# A nanobody interface on a putative pre-16S rRNA nuclease

The starting design is a 113-residue nanobody (VHH) that sits on a putative pre-16S rRNA nuclease from an Actinomycetota bacterium, covering the end of a helix, the loop after it and the strand that follows. Every structure and outcome described here is computed by prediction, and none is measured.

Target sequence: MRKIGLDVGSRRTGVALSDALCVTAQPFTTIYRSNFDDEVKTLRKLIEDHNVNEVIVGIPYSLNGTVGPQAQLVIDYIAKLRDNLNIPVLEWDERLTTVLAERSLASANLSHNKKKKLVDKVAAALILQSYLDSVQKKGR

Starting nanobody: DVQLQASGGGSVQAGGSLRLSCVASQNISNISMMGWYRQVPGSQRERVALINRKGSFYAGSVEGRFTISRDNAKNSIYLQMNNLKPEDSAVYYCRAFLIRDYWGQGTQVTVSS

Numbering is sequential along each chain and follows no antibody scheme. In CDR1, Ser32 and Met33 rest against target Arg82, with Met33 also reaching target Ile87. In CDR2, Leu50 covers target Ile87 and Pro88, Asn52 hydrogen-bonds to the backbone of target Arg82 and Leu85, and Phe57 lies against target Asn86. Binder Arg53 and Lys54 both meet target Asp83, and the lysine hydrogen-bonds to target Asn84.

CDR3 uses its main chain to hydrogen-bond to target Arg82, through Phe97 and Leu98, and to target Glu91, through Ile99. Binder Phe97 also contacts target Arg82, Pro88 and Leu90. Framework Arg47 touches target Pro88 and bonds to the backbone of target Asn53. Each variant is made from, and compared with, the best design so far, called the incumbent.

## CDR3 beside target Arg82 and Glu91

With L98D, predicted binding is reduced. Binder Leu98 bonds to target Arg82 through its backbone, which aspartate could also do while offering a complementary charge. The variant has no reliable placement, however, so the contacts do not explain the loss.

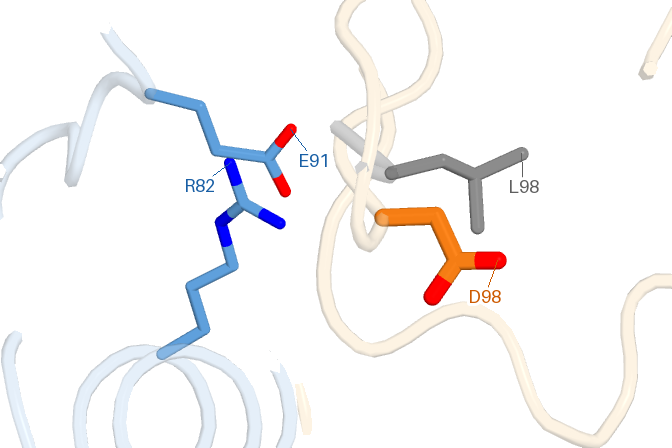
L98D overlaid on the earlier pose near target Arg82 and Glu91, with the old side chain gray, the new one orange and target residues blue. In every panel, a dashed line is a polar contact in that particular model; only those that persist from model to model count as bonds in the text.

I99S comes out ahead in the prediction and becomes the incumbent. The backbone hydrogen bond from binder Ile99 to target Glu91 disappears, and serine only grazes target Tyr61 and Glu91. No new bond explains the gain, though a polar side chain may suit the surroundings of a carboxylate better than a hydrophobic one.

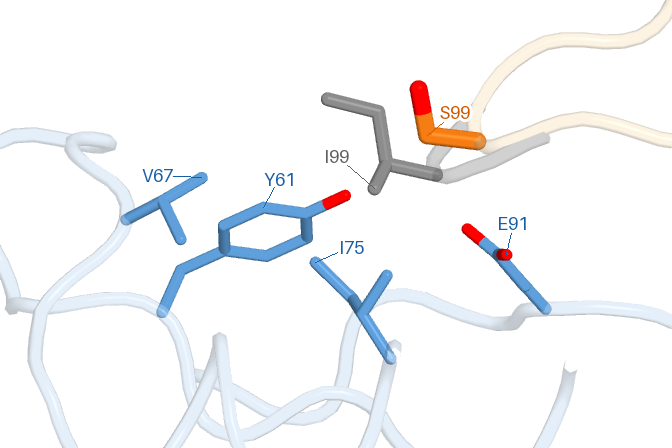
I99S beside target Tyr61, Val67, Ile75 and Glu91.

## CDR1 and CDR2 at the end of the target helix

S32V+F57Y+F97Y underperforms badly in silico. In the incumbent, binder Ser32 skims the target helix, while binder Phe57 meets target Asn86 and binder Phe97 meets target Arg82, Pro88 and Leu90. The variant adds a branched side chain and ring hydroxyls at these sites, but it cannot be docked with confidence, and no single change can be blamed.

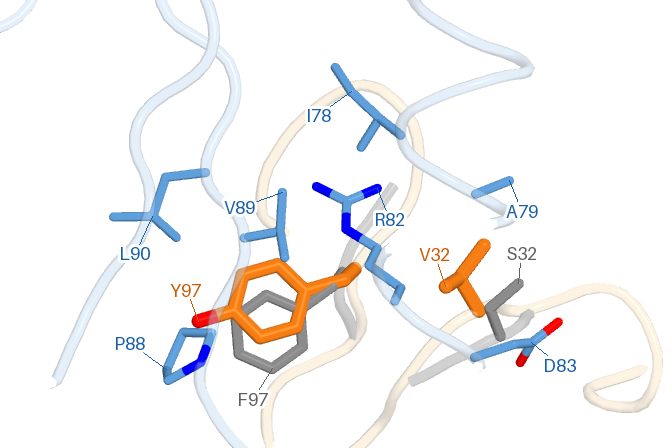
F97Y and S32V overlaid on the earlier pose near target Ala79, Arg82, Asp83, Pro88 and Leu90.

For S32K+L50K+R53V, predicted binding is greatly reduced, and no dependable pose emerges. The incumbent's Leu50 covers target Ile87 and Pro88, and its Arg53 forms a salt bridge with target Asp83. Putting a charge on that nonpolar patch while removing an ion pair is a plausible cause.

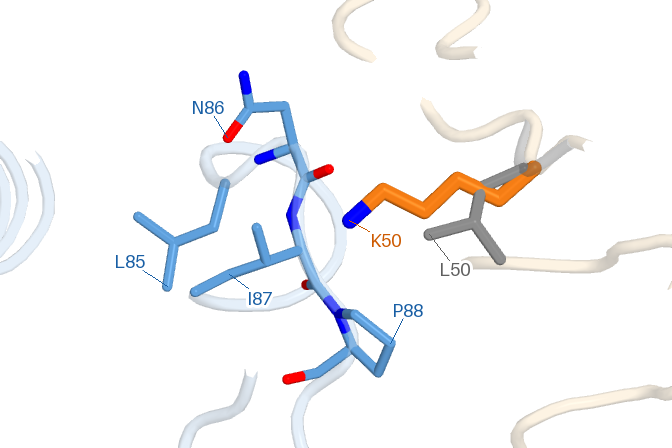
L50K overlaid on the earlier pose against target Leu85, Asn86, Ile87 and Pro88.

S32G+F57I+L98I falls far behind in the prediction, with its position unresolved. Binder Ser32 and Leu98 make only glancing contact in the incumbent, whereas binder Phe57 lies firmly against target Asn86. Losing that flat ring may matter, although glycine and a β-branched isoleucine could also alter the shapes of CDR1 and CDR3.

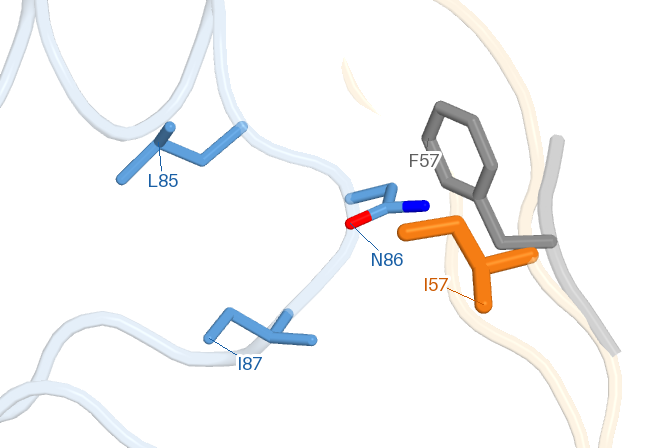
F57I overlaid on the earlier pose beside target Leu85, Asn86 and Ile87.

Predicted binding is also sharply reduced by L50V+K54Q+R95W, which yields no trustworthy complex. Valine shortens the side chain covering target Ile87 and Pro88, and glutamine replaces the lysine that bonds to target Asn84. Tryptophan adds bulk where binder Arg95 just brushes target Leu90. Any of these could disturb the fit.

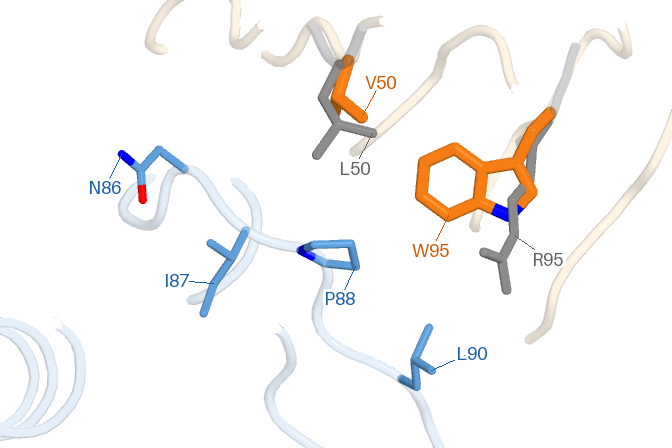
L50V and R95W overlaid on the earlier pose near target Asn86, Ile87, Pro88 and Leu90.

S32G+N52S+R53F underperforms by a wide margin in silico and finds no settled orientation. The incumbent's Asn52 bonds to the backbone of target Arg82 and Leu85, and serine may be too short to do the same. Phenylalanine cannot replace the salt bridge from binder Arg53 to target Asp83. The incumbent still carries I99S alone.

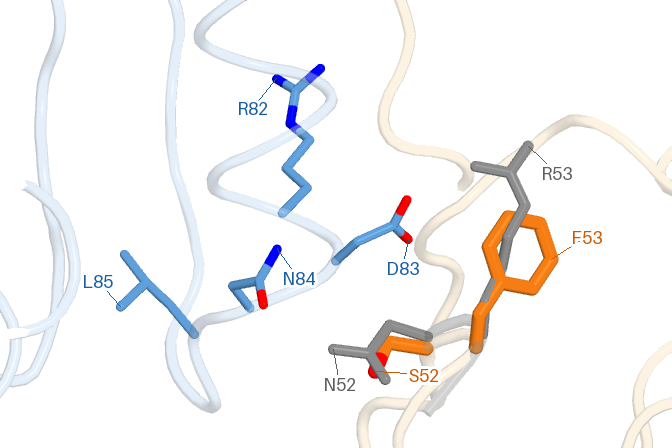
N52S and R53F overlaid on the earlier pose at target Arg82, Asp83, Asn84 and Leu85.

## CDR1 and CDR3 across the helix and strand

With S32R+F97L+S99R, predicted binding is improved, and all three changes are carried forward. Where the serines hardly reached the target, binder Arg32 now lies on target Ala79 and forms a salt bridge with target Asp83, while binder Arg99 pairs with target Glu91, contacts target Ile75 and hydrogen-bonds to target Tyr61. Binder Leu97 still covers target Pro88 and Leu90 but gives up the contacts with target Arg82.

Elsewhere, binder Arg95 gains a salt bridge with target Glu54, binder Met33 reaches target Pro88, and binder Arg47 leaves that proline and bonds to the backbone of target Asn86. Better charge complementarity probably contributes, although the changes are not tested separately.

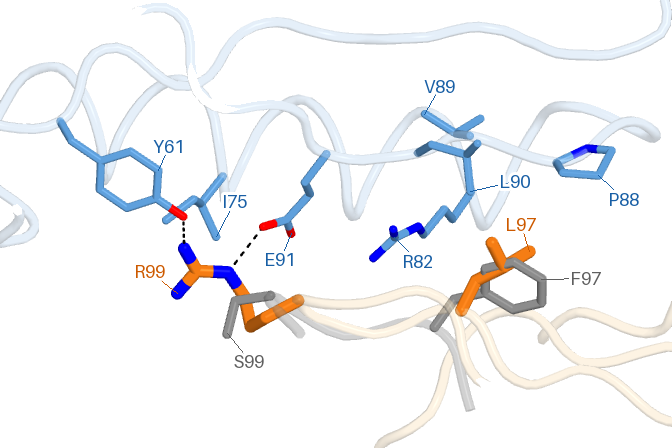
F97L and S99R with target Tyr61, Ile75, Arg82, Pro88, Leu90 and Glu91.

M33Q+F57Y+L97Y outperforms that design in silico and replaces it as the incumbent. Binder Met33 offered only packing, whereas Gln33 stays against target Arg82 and Pro88 and hydrogen-bonds to the backbone of target Arg82, Leu85, Ile87 and Val89. An amide both donates and accepts hydrogen bonds, which plausibly suits the main chain exposed where a helix ends. Binder Tyr97 covers target Pro88 and Leu90 and restores the main-chain bond to target Arg82, while binder Tyr57 remains on target Asn86.

Binder Arg32, Arg47 and Leu50 gain contact with target Arg82, Pro88 and Asn86, respectively. In exchange, binder Arg47 and Arg99 lose their hydrogen bonds to target Asn86 and Tyr61, and binder Asn52 no longer rests on target Asp83. Both tyrosines also appeared in S32V+F57Y+F97Y, so a poor result for a group does not rule out each member.

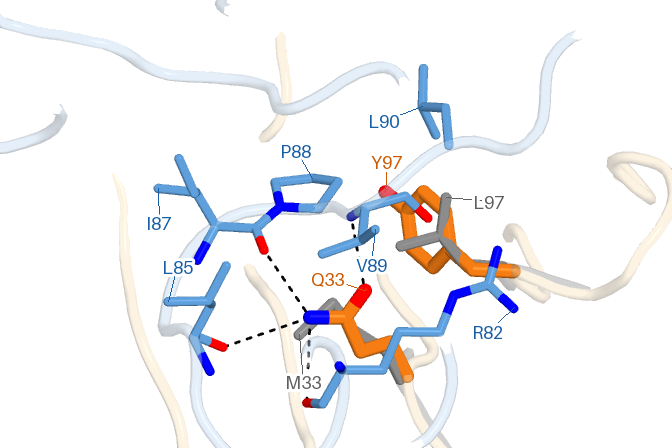
M33Q and L97Y with target Arg82, Leu85, Ile87, Pro88, Val89 and Leu90.

R32A+Y57F+Y97E comes out far behind in the prediction, without a credible pose. Alanine cannot keep the salt bridge to target Asp83, and glutamate puts a charge where a ring covered target Pro88 and Leu90. Both seem more disruptive than removing a hydroxyl from the ring beside target Asn86.

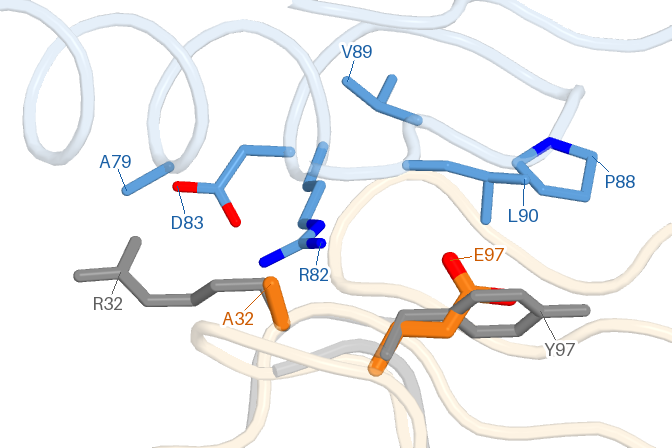
Y97E and R32A overlaid on the earlier pose near target Ala79, Arg82, Asp83, Pro88 and Leu90.

R32V+S56A+R99S strongly reduces predicted binding and leaves the placement uncertain. Binder Ser56 has no persistent contact to lose, so the likelier cause is removal of the arginines facing target Asp83 and Glu91. The earlier advantage of serine at binder position 99 was over isoleucine and need not hold against arginine.

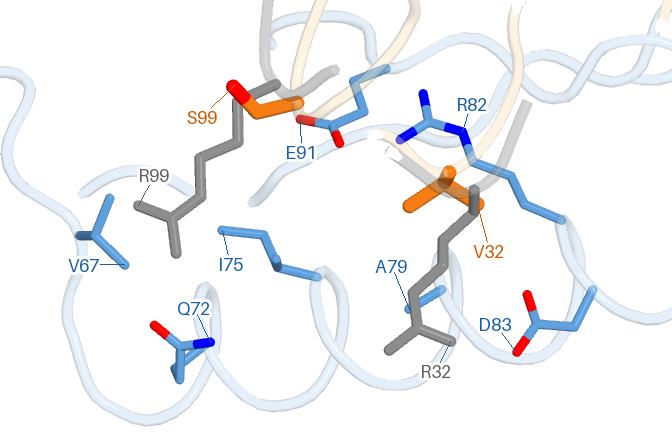
R32V and R99S overlaid on the earlier pose near target Ile75, Ala79, Arg82, Asp83 and Glu91.

In silico, R32S+Y57H+R99I underperforms severely. It returns both binder arginines to their starting identities, taking positive charge away from target Asp83 and Glu91, and offers target Asn86 a smaller, more polar ring. The lost charges may be responsible, but the modelled complex is too uncertain to assign new contacts.

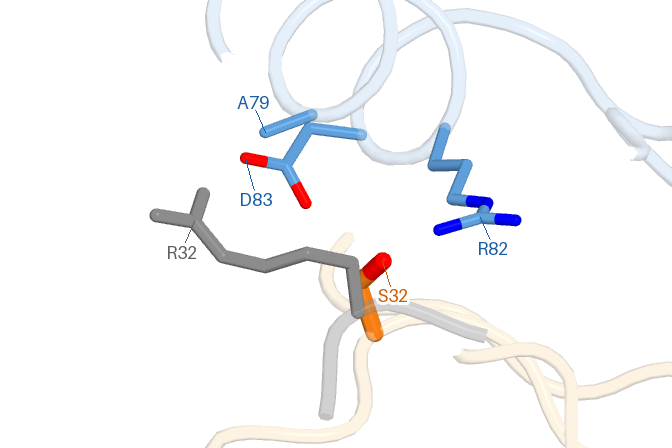
R32S beside target Ala79, Arg82 and Asp83.

Y57H+Y97E+R99I also lands far behind in the prediction and lacks a well-defined pose. Binder Arg32 is retained here, so it is evidently not sufficient to offset these changes. As in the other Y97E variant, a carboxylate facing nonpolar target Pro88 and Leu90 is a reasonable suspect, though the residues facing target Asn86 and Glu91 change too.

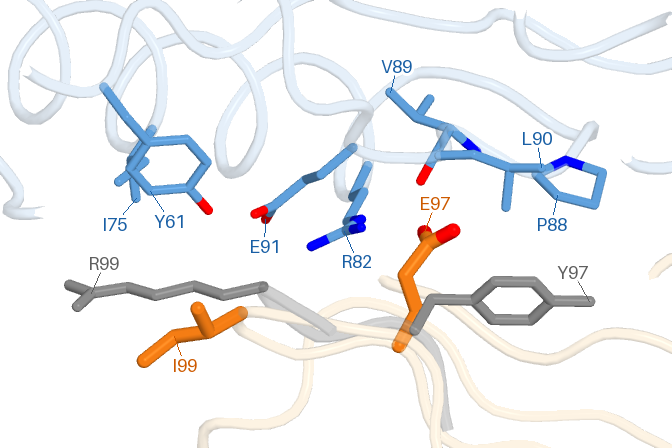
Y97E and R99I overlaid on the earlier pose near target Tyr61, Arg82, Pro88, Leu90 and Glu91.

## Polar contacts around target Asp83

Predicted binding is much reduced for Q33I+R53F+K54Y, which cannot be placed reliably. Isoleucine lacks the amide with which binder Gln33 engages the target backbone. The aromatic rings replace the binder's salt-bridging Arg53 and its Lys54, which bonds to target Asn84. That lysine lies near the like-charged target Arg44, but any relief from removing it appears to be outweighed.

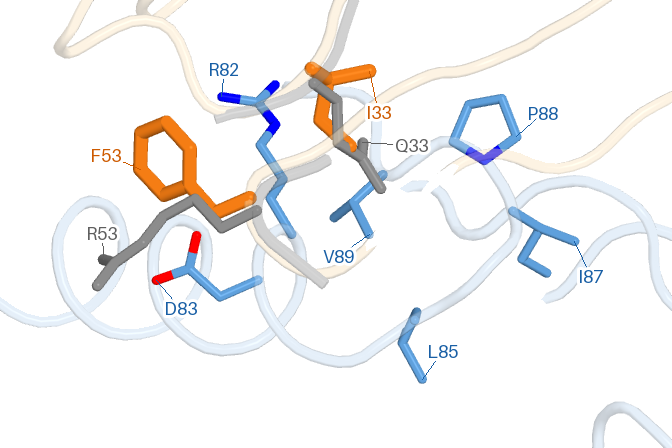
Q33I and R53F overlaid on the earlier pose at target Arg82, Asp83, Leu85, Ile87 and Val89.

N52D+R53Y+L98A underperforms heavily in silico and adopts a different pose. Binder Asp52 forms a salt bridge with target Arg82 in place of the asparagine's bonds to the target backbone. Binder Tyr53 lies on target Ala79 and Arg82, with the ion pair to target Asp83 gone, and binder Ala98 loses even the light contact that leucine made. The new salt bridge apparently does not compensate for the arrangement it replaces.

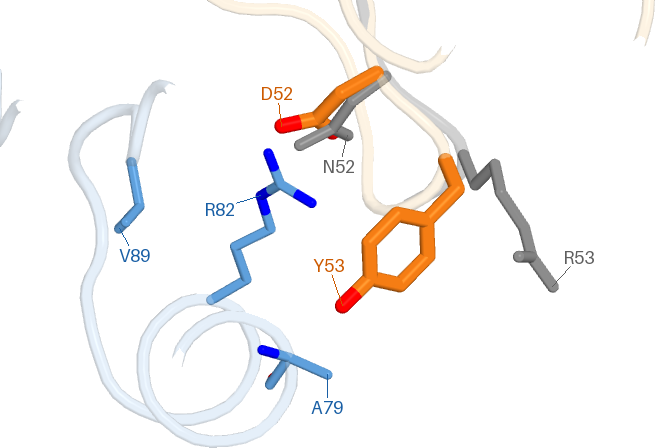
N52D and R53Y near target Ala79, Arg82 and Val89, with the old binder overlaid on the new pose.

With R32A+Y57F+R99I, predicted binding is greatly reduced. Binder Ala32 keeps contact only with target Arg82, binder Phe57 stays on target Asn86, and binder Ile99 touches target Glu91 and bonds to it through the main chain. Binder Lys54 gains contact with target Asp83, but binder Gln33 loses its bond to target Leu85, and binder Arg95 comes close to the positive target Arg140. The missing salt bridge at binder position 32 is one likely contributor.

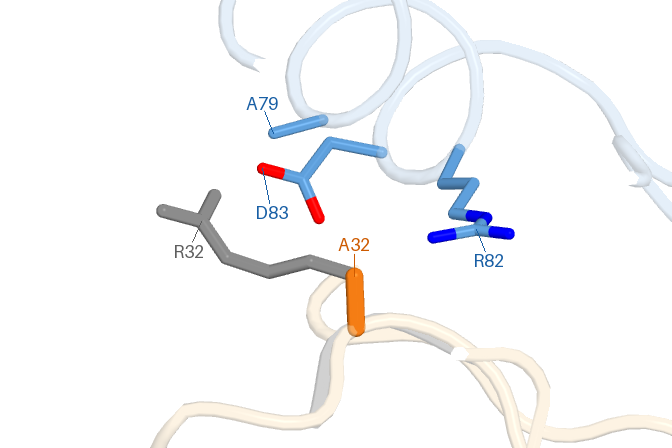
R32A beside target Ala79, Arg82 and Asp83.

The prediction puts N52G+Y57I+R99S far behind the incumbent and gives it no convincing placement. The variant removes the amide that bonds to the backbone of target Arg82 and Leu85, the ring on target Asn86 and the arginine beside target Glu91. The loss may reflect weakening at several separate points.

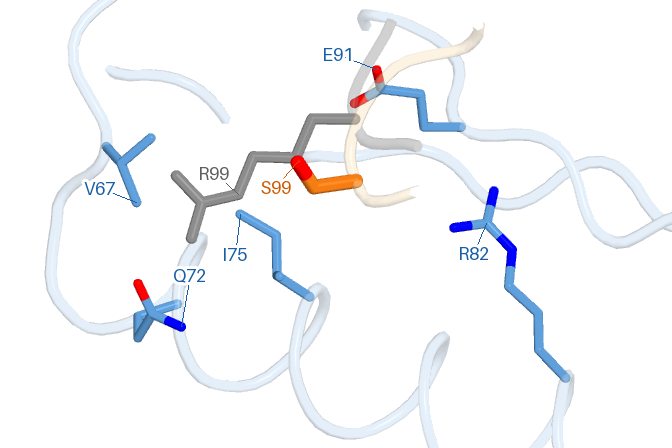
R99S with target Val67, Gln72, Ile75, Arg82 and Glu91.

R32V on its own underperforms by a large margin in silico. Valine still touches target Arg82 and Asp83, but the salt bridge and the contact with target Ala79 are gone, and binder Gln33 again loses its bond to target Leu85. This change isolates the contribution of binder Arg32. It suggests that the arginine's charge and reach matter, and that it may help seat its neighbour.

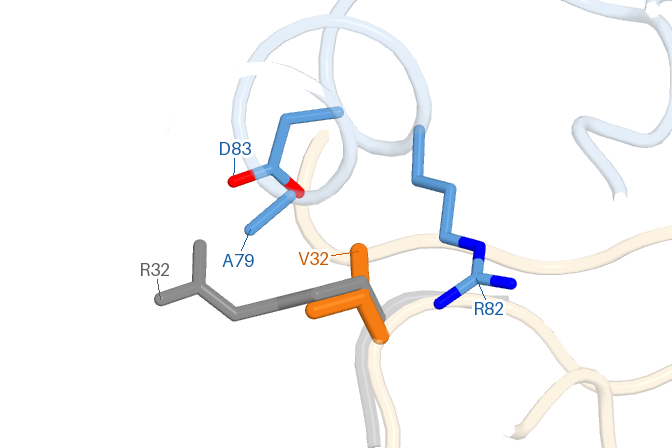
R32V beside target Ala79, Arg82 and Asp83.

## The interface as a whole

The best design overall is the incumbent produced by M33Q+F57Y+L97Y, which differs from the start by S32R+M33Q+F57Y+F97Y+I99R. Its predicted binding is greatly improved over the starting design, and its interface is modelled with confidence.

Final nanobody: DVQLQASGGGSVQAGGSLRLSCVASQNISNIRQMGWYRQVPGSQRERVALINRKGSYYAGSVEGRFTISRDNAKNSIYLQMNNLKPEDSAVYYCRAYLRRDYWGQGTQVTVSS

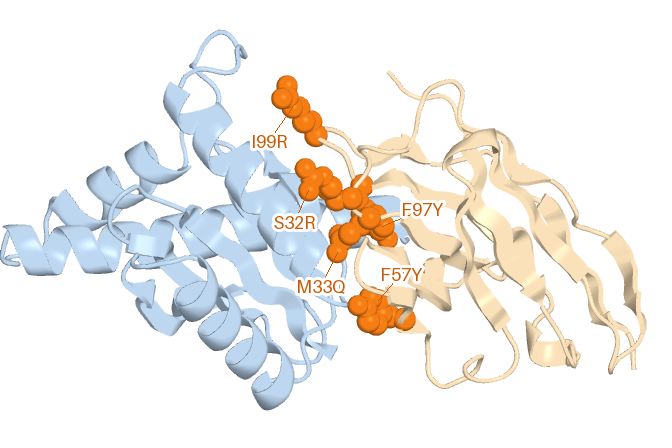
The whole final complex, with the target pale blue, the binder pale orange and side chains that differ from the start as orange spheres.

The predictions favor a binder that brings positive charge to target Asp83, amides to the backbone at the end of the helix, and nonpolar surface to target Ile87, Pro88 and Leu90. Arginine at binder position 32 has the most direct support, and binder Arg53 pairs with the same aspartate. Binder Gln33 and Asn52 supply the amides, while binder Leu50 and Tyr97 cover the nonpolar patch, with leucine and phenylalanine also accommodated at position 97. The favored designs keep phenylalanine or tyrosine at binder position 57 against target Asn86, and a polar residue at binder position 99, arginine in the best case, near target Glu91.

The predictions disfavor small uncharged replacements for binder Arg32 and aspartate at binder position 98. They also weigh against charges at binder positions 50 and 97, loss of either amide, and hydrophobic or aromatic replacements for binder Arg53, although these cautions come from grouped changes and are less certain.